An arginine on a strand of small ribosomal subunit protein bS6, from Chloroflexota, sits where a loop and two helices of a 93-residue minibinder meet. Around it, this target offers nonpolar side chains, exposed strand backbone and a neighbouring loop. All structures and outcomes here come from a computed model, so they are plausible but have not been measured.

Target sequence: MREYEVVVIVQPDLDDTAFADVVGRISGWIKDSGGEVSKTDVWGKRQLAYPIRKYNEGQYFLMNVKMAPTFGTELDRNLRFLEPVIRYMLVAK

Starting binder: NNEGPEVTLNETKEEAEELDKVLEDFAEEEGVKYEDITLEQLEEIYEKYKDEPFGNILQMMVEFLKRVKDPERRKKVAKGMLRAIKEFLEANQ

Computed backbone of the complex, before any changes:
């Protein structure tokens, strides 16, 4: 297991329930792989440098996680297909 | 060694190709290695190109790197980000 920081940007128009669902889905994937999520840090809405779809803003959050390096490819794939997610980045600690 | 990549970015092929060209040109002009481009240099590039679609990648990189207080980790993460662009293009040729 290795520690990662996962930065996620989601569409800005999610209500609290939809936002929590996104966080919960990502957490669930990591936990199901045998990993853990130690912190979720919401950064808030920020202006995007360039509009994505029709959005000029994105809702940012950062997750501190432990997961196998080999799961990173699966997490990347899952994030690409999670509709509310407009951008993300995985950084090994 | 099951180390996996230091950084994973989610970019489109078009974004990655355009950003790679800009970074290559910058590195050549400055006489530095591509992977040795610093946060300060990335900020300079971001200010010039923030109105391009790939500006969102630069924005995320710069905002994350500014949060990394340890200079040695910041260099490692920056190298990882730059390497991730090259690895993505190699995988999607």
């Amino acid at each position: 297991m290795r520690e990662y920081e996962v930065v996620v940007i989601v569409q800005p128009d999610l209500d609290d329930t939809a936002f929590a669902d996104v966080v919960g889905r990502i957490s669930g994937w990591i936990k199901d792989s045998g990993g853990e999520v130690s912190k979720t840090d919401v950064w808030g809405k920020r202006q995007l440098a360039y509009p994505i779809r029709k959005y000029n803003e994105g809702q940012y959050f950062l997750m501190n996680v432990k997961m196998a390096p080999t799961f990173g490819t699966e997490l990347d794939r899952n994030l690409r297909f999670l509709e509310p997610v407009i951008r993300y980045m995985l950084v090994a600690k | 060694n099951n180390e996996g990549p230091e950084v994973t970015l989610n970019e489109t092929k078009e974004e990655a190709e355009e950003l790679d060209k800009v970074l290559e040109d910058f590195a050549e002009e400055e006489g530095v290695k591509y992977e040795d481009i610093t946060l300060e240099q990335l900020e300079e590039i971001y200010e010039k190109y923030k109105d391009e679609p790939f500006g969102n990648i630069l924005q995320m990189m710069v905002e994350f790197l500014k949060r990394v207080k340890d200079p040695e980790r910041r260099k490692k993460v920056a190298k990882g980000m730059l390497r991730a662009i090259k690895e993505f293009l190699e995988a999607n040729q």

The arginine is target R87. In the starting design, the binder's first strand and its flanking loops form backbone hydrogen bonds with target Y88, L90 and A92. The binder's third helix lies across the target's sheet and reaches the loop around A49 and Y50. Each variant is compared with the template, the best design so far, and every change is made in the binder.

We begin with T8I, on the binder's strand, where threonine rests against target D76 and L90 and pairs its backbone with L90. The variant ranks higher. Isoleucine keeps these contacts and also reaches target G72, although binder V7 and N10 give up contacts nearby. Both side chains are branched in a way that suits a strand, and the larger, nonpolar one probably covers this surface better. T8I joins the template.

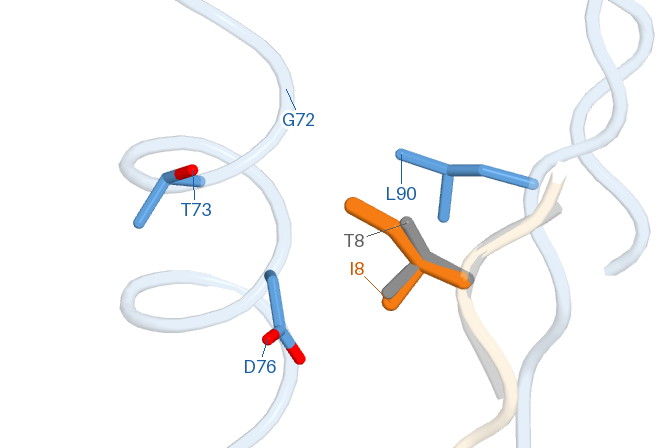
T8I beside target G72, T73, D76 and L90, with the old side chain in gray, the new one in orange and target residues in blue. Dashes in these pictures mark polar contacts in a single prediction; a bond that most other predictions lack is treated as absent in the text.

E63A replaces a glutamate in the third helix that forms a salt bridge with target R46. The ranking is essentially unchanged, and the template stays. Alanine makes no lasting contact with the target, which suggests that the bridge contributes little. Charged groups interact well with water, so pairing them does not always bring a net benefit.

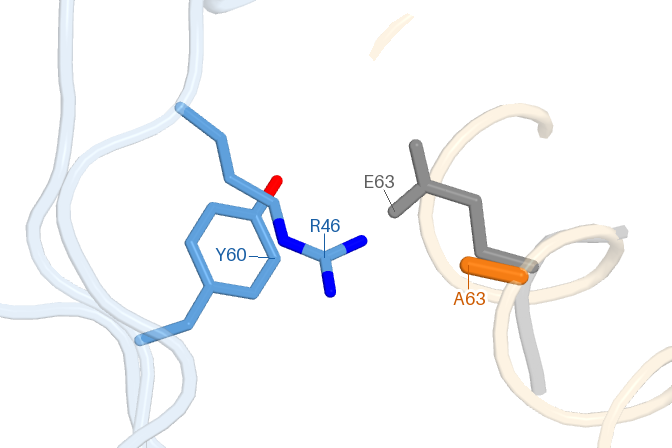
E63A with target R46 and Y60.

One helical turn along, R67Y changes an arginine that pairs with target E5 and leans on W43. This variant is predicted to bind more tightly and becomes the template. Tyrosine hydrogen bonds to E5 and lies against both W43 and L62 of the target. Elsewhere, binder E63 gains a hydrogen bond to target Y60, and binder R73 gains one to the backbone of target A92. The ring likely fits the nonpolar patch while its hydroxyl still satisfies the acid.

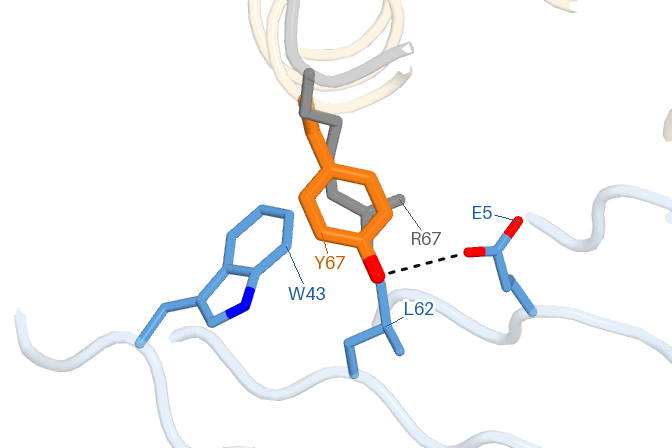
R67Y among target E5, W43 and L62.

The next variant combines E3Q and N56W. Binder E3, in a loop, only grazes target Y4 and P69. Binder N56, early in the third helix, hydrogen bonds to the backbone of target A49 and Y50 and nestles against Y50, I52 and R87. The result is a large predicted loss. Q3 remains peripheral, while tryptophan touches I52 and R87 without bonding to the loop, and binder N10 loses its backbone bonds to target R87 and Y88. Crowding by tryptophan is a reasonable suspect, though this pair cannot separate the changes.

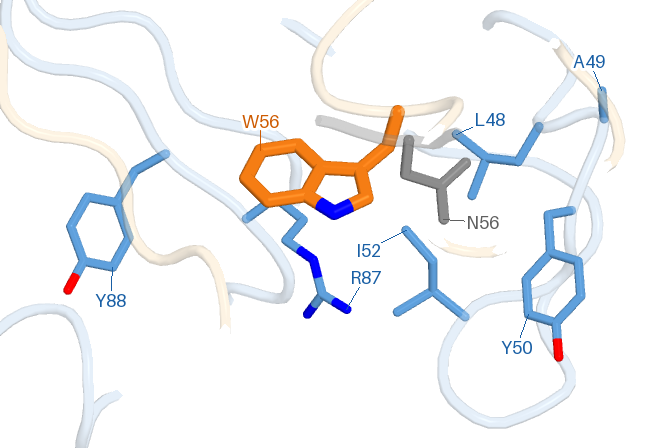
N56W with target A49, Y50, I52, R87 and their neighbours.

Q59E alters a third-helix glutamine that hydrogen bonds to the backbone of target Q47 and A49 and touches L48 and A49. It ranks lower. Glutamate retains the A49 contacts but loses those with Q47 and L48, and binder E63 loses its bond to target Y60. Glutamine can both donate and accept hydrogen bonds, whereas charged glutamate only accepts, so a target backbone carbonyl probably goes without its partner.

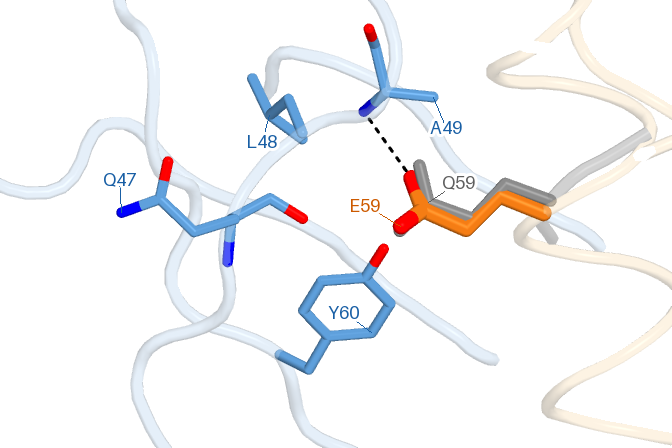
Q59E alongside target Q47, L48, A49 and Y60.

G55A adds a methyl group in the third helix, where glycine only brushes target A49. Predicted binding holds steady, and the change is not kept. Alanine has equally little contact with A49. It generally favors a helix more than glycine does, but no benefit shows here.

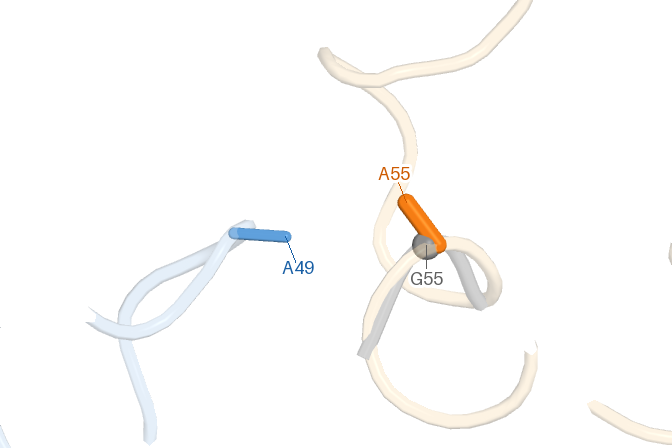
G55A near target A49.

N56F, made alone, replaces the asparagine that bonds to the backbone of target A49 and Y50. The variant is predicted to bind far more weakly. Phenylalanine touches target I9, L48, I52 and R87, but the hydrogen bonds disappear and binder M60 loses contact with R87. As with tryptophan, nonpolar bulk seems a poor substitute for a polar group that fits the loop's backbone.

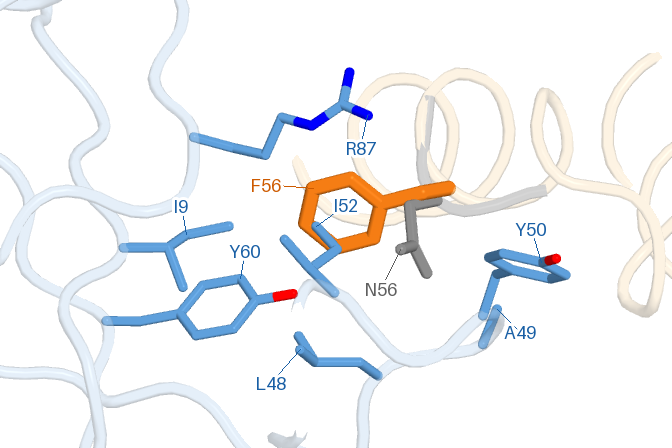
N56F surrounded by target I9, L48, A49, Y50, I52, Y60 and R87.

With E63L we return to the glutamate that pairs with target R46 and now also touches and hydrogen bonds to target Y60. The variant ranks about level with the template, which keeps E63. Leucine lies against target W43, R46 and Y60. Since alanine is also tolerated, this position appears to have little influence.

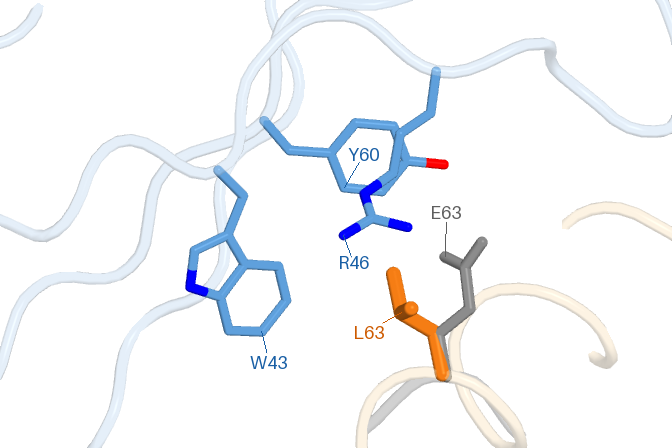
E63L with target W43, R46 and Y60.

E6P and Y67Q come together. Binder E6, just before the strand, forms a salt bridge with target R2 and a backbone bond with A92, while binder Y67 engages target E5, W43 and L62. The pair brings a predicted loss. Proline preserves the backbone bond but not the bridge, and glutamine hardly reaches E5 and leaves the nonpolar patch. Either change, or both, could be responsible.

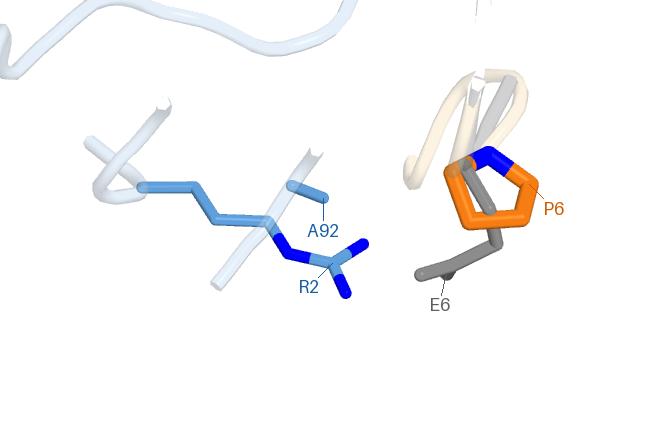
E6P beside target R2 and A92.

E15D shortens a glutamate in the first helix that forms a salt bridge with target R87. It is predicted to bind more weakly. Aspartate has the same charge but makes no stable contact with the target. Being one methylene shorter, it probably cannot reach the arginine.

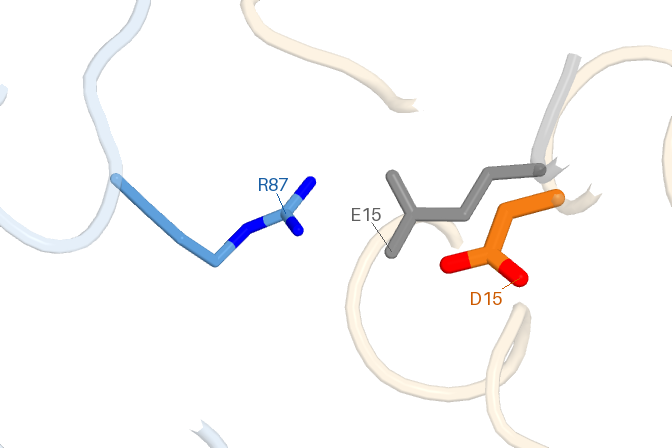
E15D and target R87.

Another variant pairs M60T with R73Y. Binder M60, in the third helix, lies against target I9, R87, Y88 and M89. Binder R73, in the fourth, pairs with target E5, bonds to the backbone of A92 and touches K93. This design ranks far lower. Threonine reaches only M89, and tyrosine keeps K93 but trades the salt bridge for a hydrogen bond to E5, while binder Y67 loses its own bond to that acid. Poorer coverage of the sheet and the missing charge pair may both contribute.

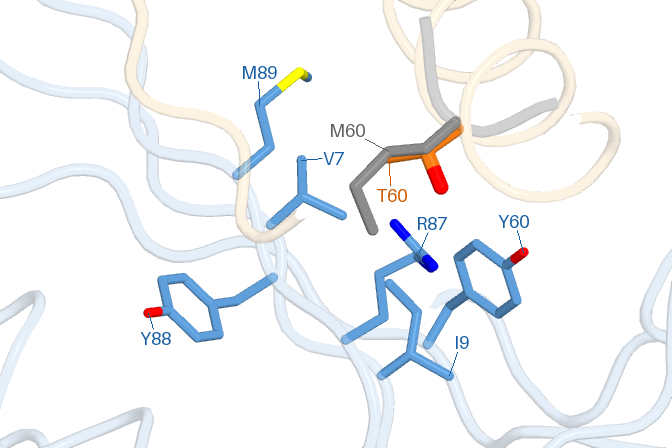
M60T facing target V7, I9, Y60, R87, Y88 and M89.

E15P puts proline in place of the glutamate that pairs with target R87. A large predicted loss follows. Proline has no lasting target contact, binder N10 loses its bond to R87, and binder N56 and Q59 lose touch with target I52 and L48, respectively. Besides removing the charge, proline may disturb the first helix, because it has no backbone hydrogen to donate.

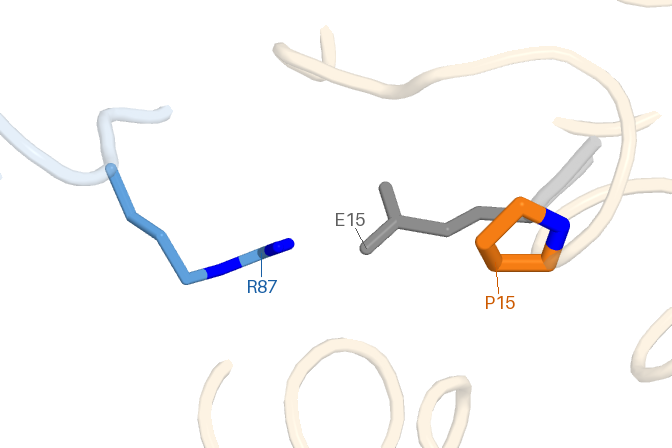
E15P and target R87.

N10H changes the loop after the binder's strand, where asparagine rests on target R87 and Y88 and bonds to both through its backbone. There is no clear predicted gain or loss, so N10 stays. Histidine reproduces these contacts, and a new bond from the backbone of binder E11 to target R80 brings no evident advantage. Bonding through the backbone likely explains why this swap is tolerated.

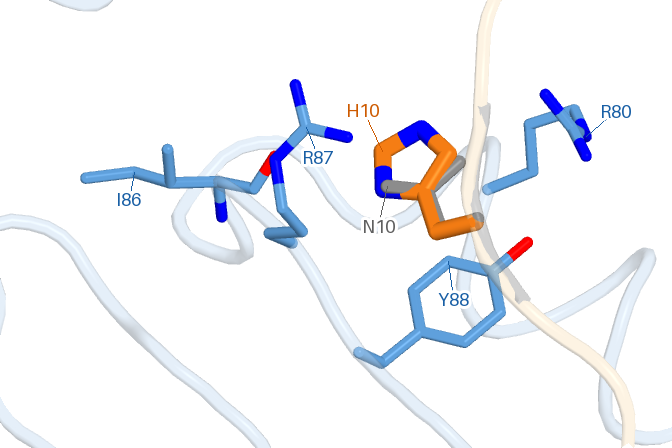
N10H among target R80, I86, R87 and Y88.

Near the binder's amino terminus, E3T replaces the glutamate that skims target Y4 and P69. The ranking hardly moves, and the template is retained. Threonine makes only glancing contact with target P69 and T70, consistent with a position on the fringe of the interface.

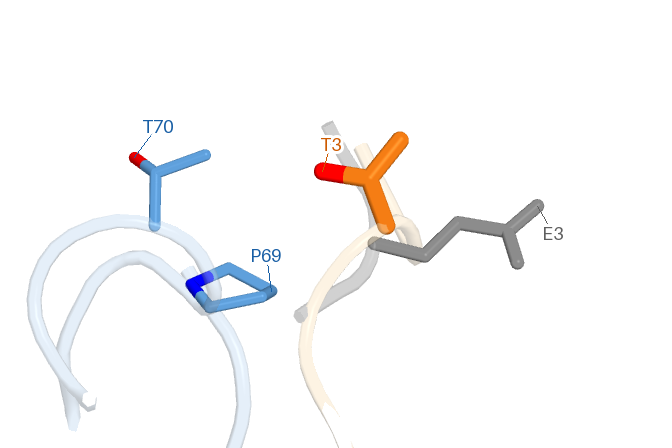
E3T near target P69 and T70.

E15L exchanges the acidic partner of target R87 for leucine. The variant ranks far lower. Leucine finds no steady contact, and binder N10 loses its backbone pairing with target Y88. Binder E11 now forms a salt bridge with R87, but this does not rescue the design. Leucine suits helices, so the likeliest cause shared by the aspartate, proline and leucine results is the missing bridge from position 15.

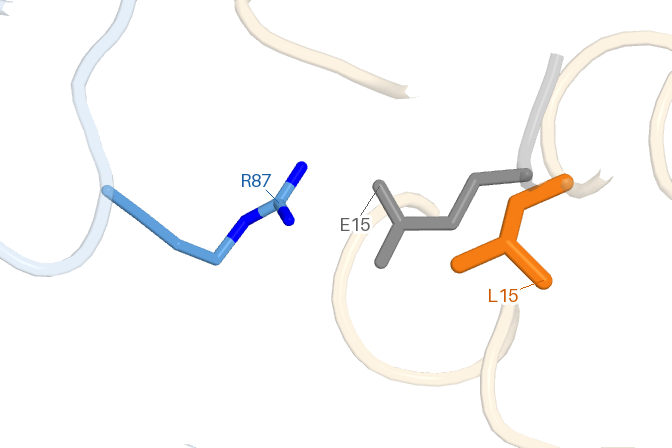
E15L and target R87.

N56S and I57V alter neighbours in the third helix. The asparagine bonds to the backbone of target A49 and Y50 and touches Y50, I52 and R87, while the isoleucine scarcely meets R87. Together they give a predicted gain, and both enter the template. Serine keeps the Y50 backbone bond and the I52 contact, and valine remains marginal. Binder V7 regains target M89, while binder M60 loses target I9. A smaller polar residue may sit more easily against the loop, but the contacts do not clearly explain the gain, and neither change is tested alone.

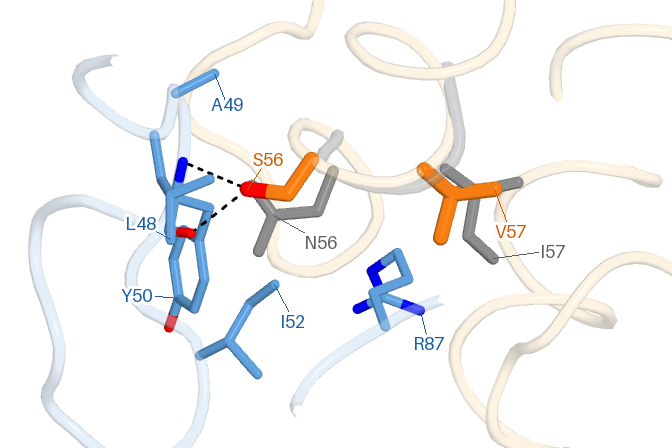
N56S and I57V with target L48, A49, Y50, I52 and R87.

E52D and P53L lie in the loop before the third helix, where the glutamate brushes target Y50 and the proline rests against it. The variant ranks much like the new template and is not carried forward. Aspartate still only brushes Y50, and leucine takes over the proline's contact, so either nonpolar side chain seems adequate there.

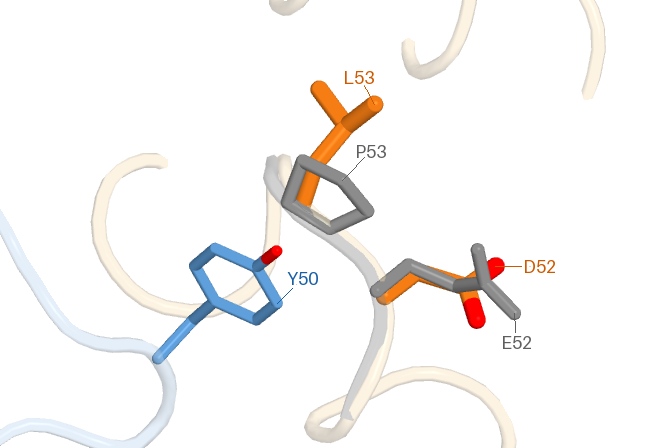
P53L and E52D beside target Y50.

L23A and Y46L change the first and second helices. Binder L23 has no regular contact with the target, whereas binder Y46 lies against target A49. The design is predicted to bind more weakly. Alanine stays out of the interface, leucine hardly reaches A49, and binder E63 loses its bond to target Y60, although binder M60 regains target I9. The cost could come from less contact with the target's loop or from poorer packing within the binder.

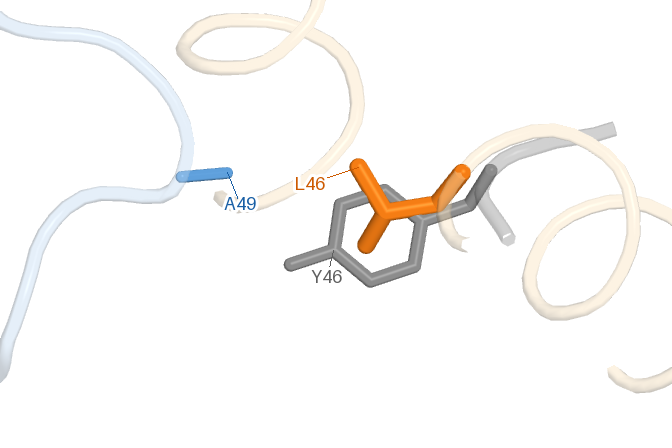
Y46L near target A49.

Q59E is now made in the template carrying S56 and V57, where the glutamine still bonds to the backbone of target Q47 and A49. Once again it ranks lower. This time glutamate keeps its contact with target L48 as well as A49, yet the Q47 bond is still lost, along with binder E63's contacts with target Y60. Because position 63 tolerates substitution, the missing donor at 59 is the more convincing explanation.

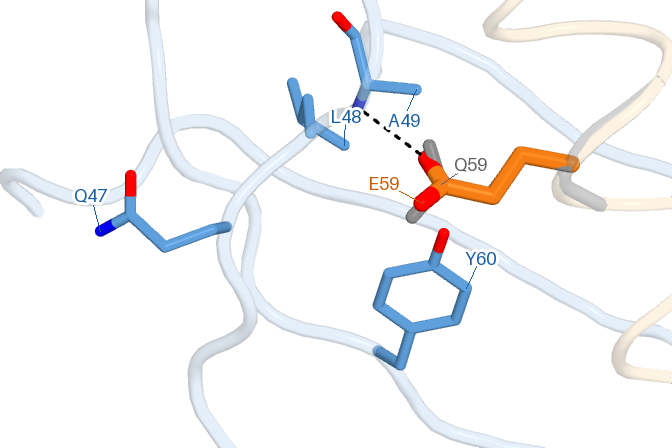
Q59E with target Q47, L48, A49 and Y60.

The best design overall carries T8I, N56S, I57V and R67Y. It ranks far higher than the starting binder, and its interface is predicted with confidence.

Final binder: NNEGPEVILNETKEEAEELDKVLEDFAEEEGVKYEDITLEQLEEIYEKYKDEPFGSVLQMMVEFLKYVKDPERRKKVAKGMLRAIKEFLEANQ

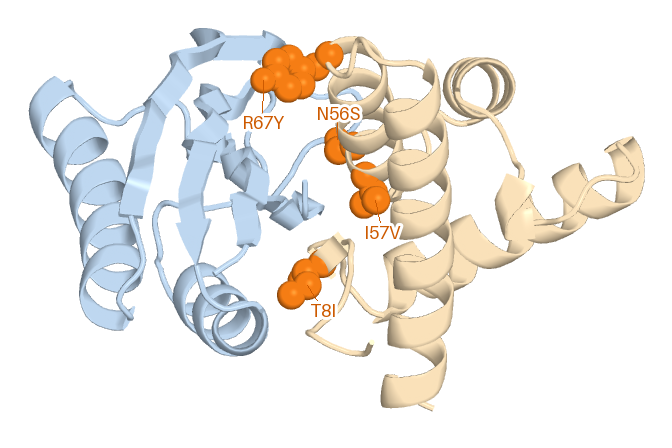
The whole final complex, with the target in pale blue, the binder in pale orange and side chains that differ from the start as orange spheres.

For this target, the predictions favor a binder whose positions 6, 8 and 10 pair with the backbone of target A92, L90 and Y88, with a branched nonpolar side chain at 8. Across the sheet, binder M60, F64, V77 and M81 cover the surface around target M89 and V91, although none is tested by itself. At binder position 67, tyrosine is preferred to arginine, offering a ring to target W43 and L62 and a hydroxyl to E5.

The favored polar contacts depend on reach and hydrogen bonding. Binder position 15 calls for glutamate, long enough to meet target R87. The backbone of the target's Q47 to Y50 segment is best served by glutamine at binder position 59 and a small polar residue at 56, with serine, accompanied by V57, ranking highest. Binder positions 3, 10, 52, 53, 55 and 63 each tolerate substitution.

The predictions argue against an aromatic residue at binder position 56, an acid at 59, and a shorter or uncharged side chain at 15. On the less certain evidence of paired changes, they also favor keeping the binder's E6, L23, Y46, M60 and R73.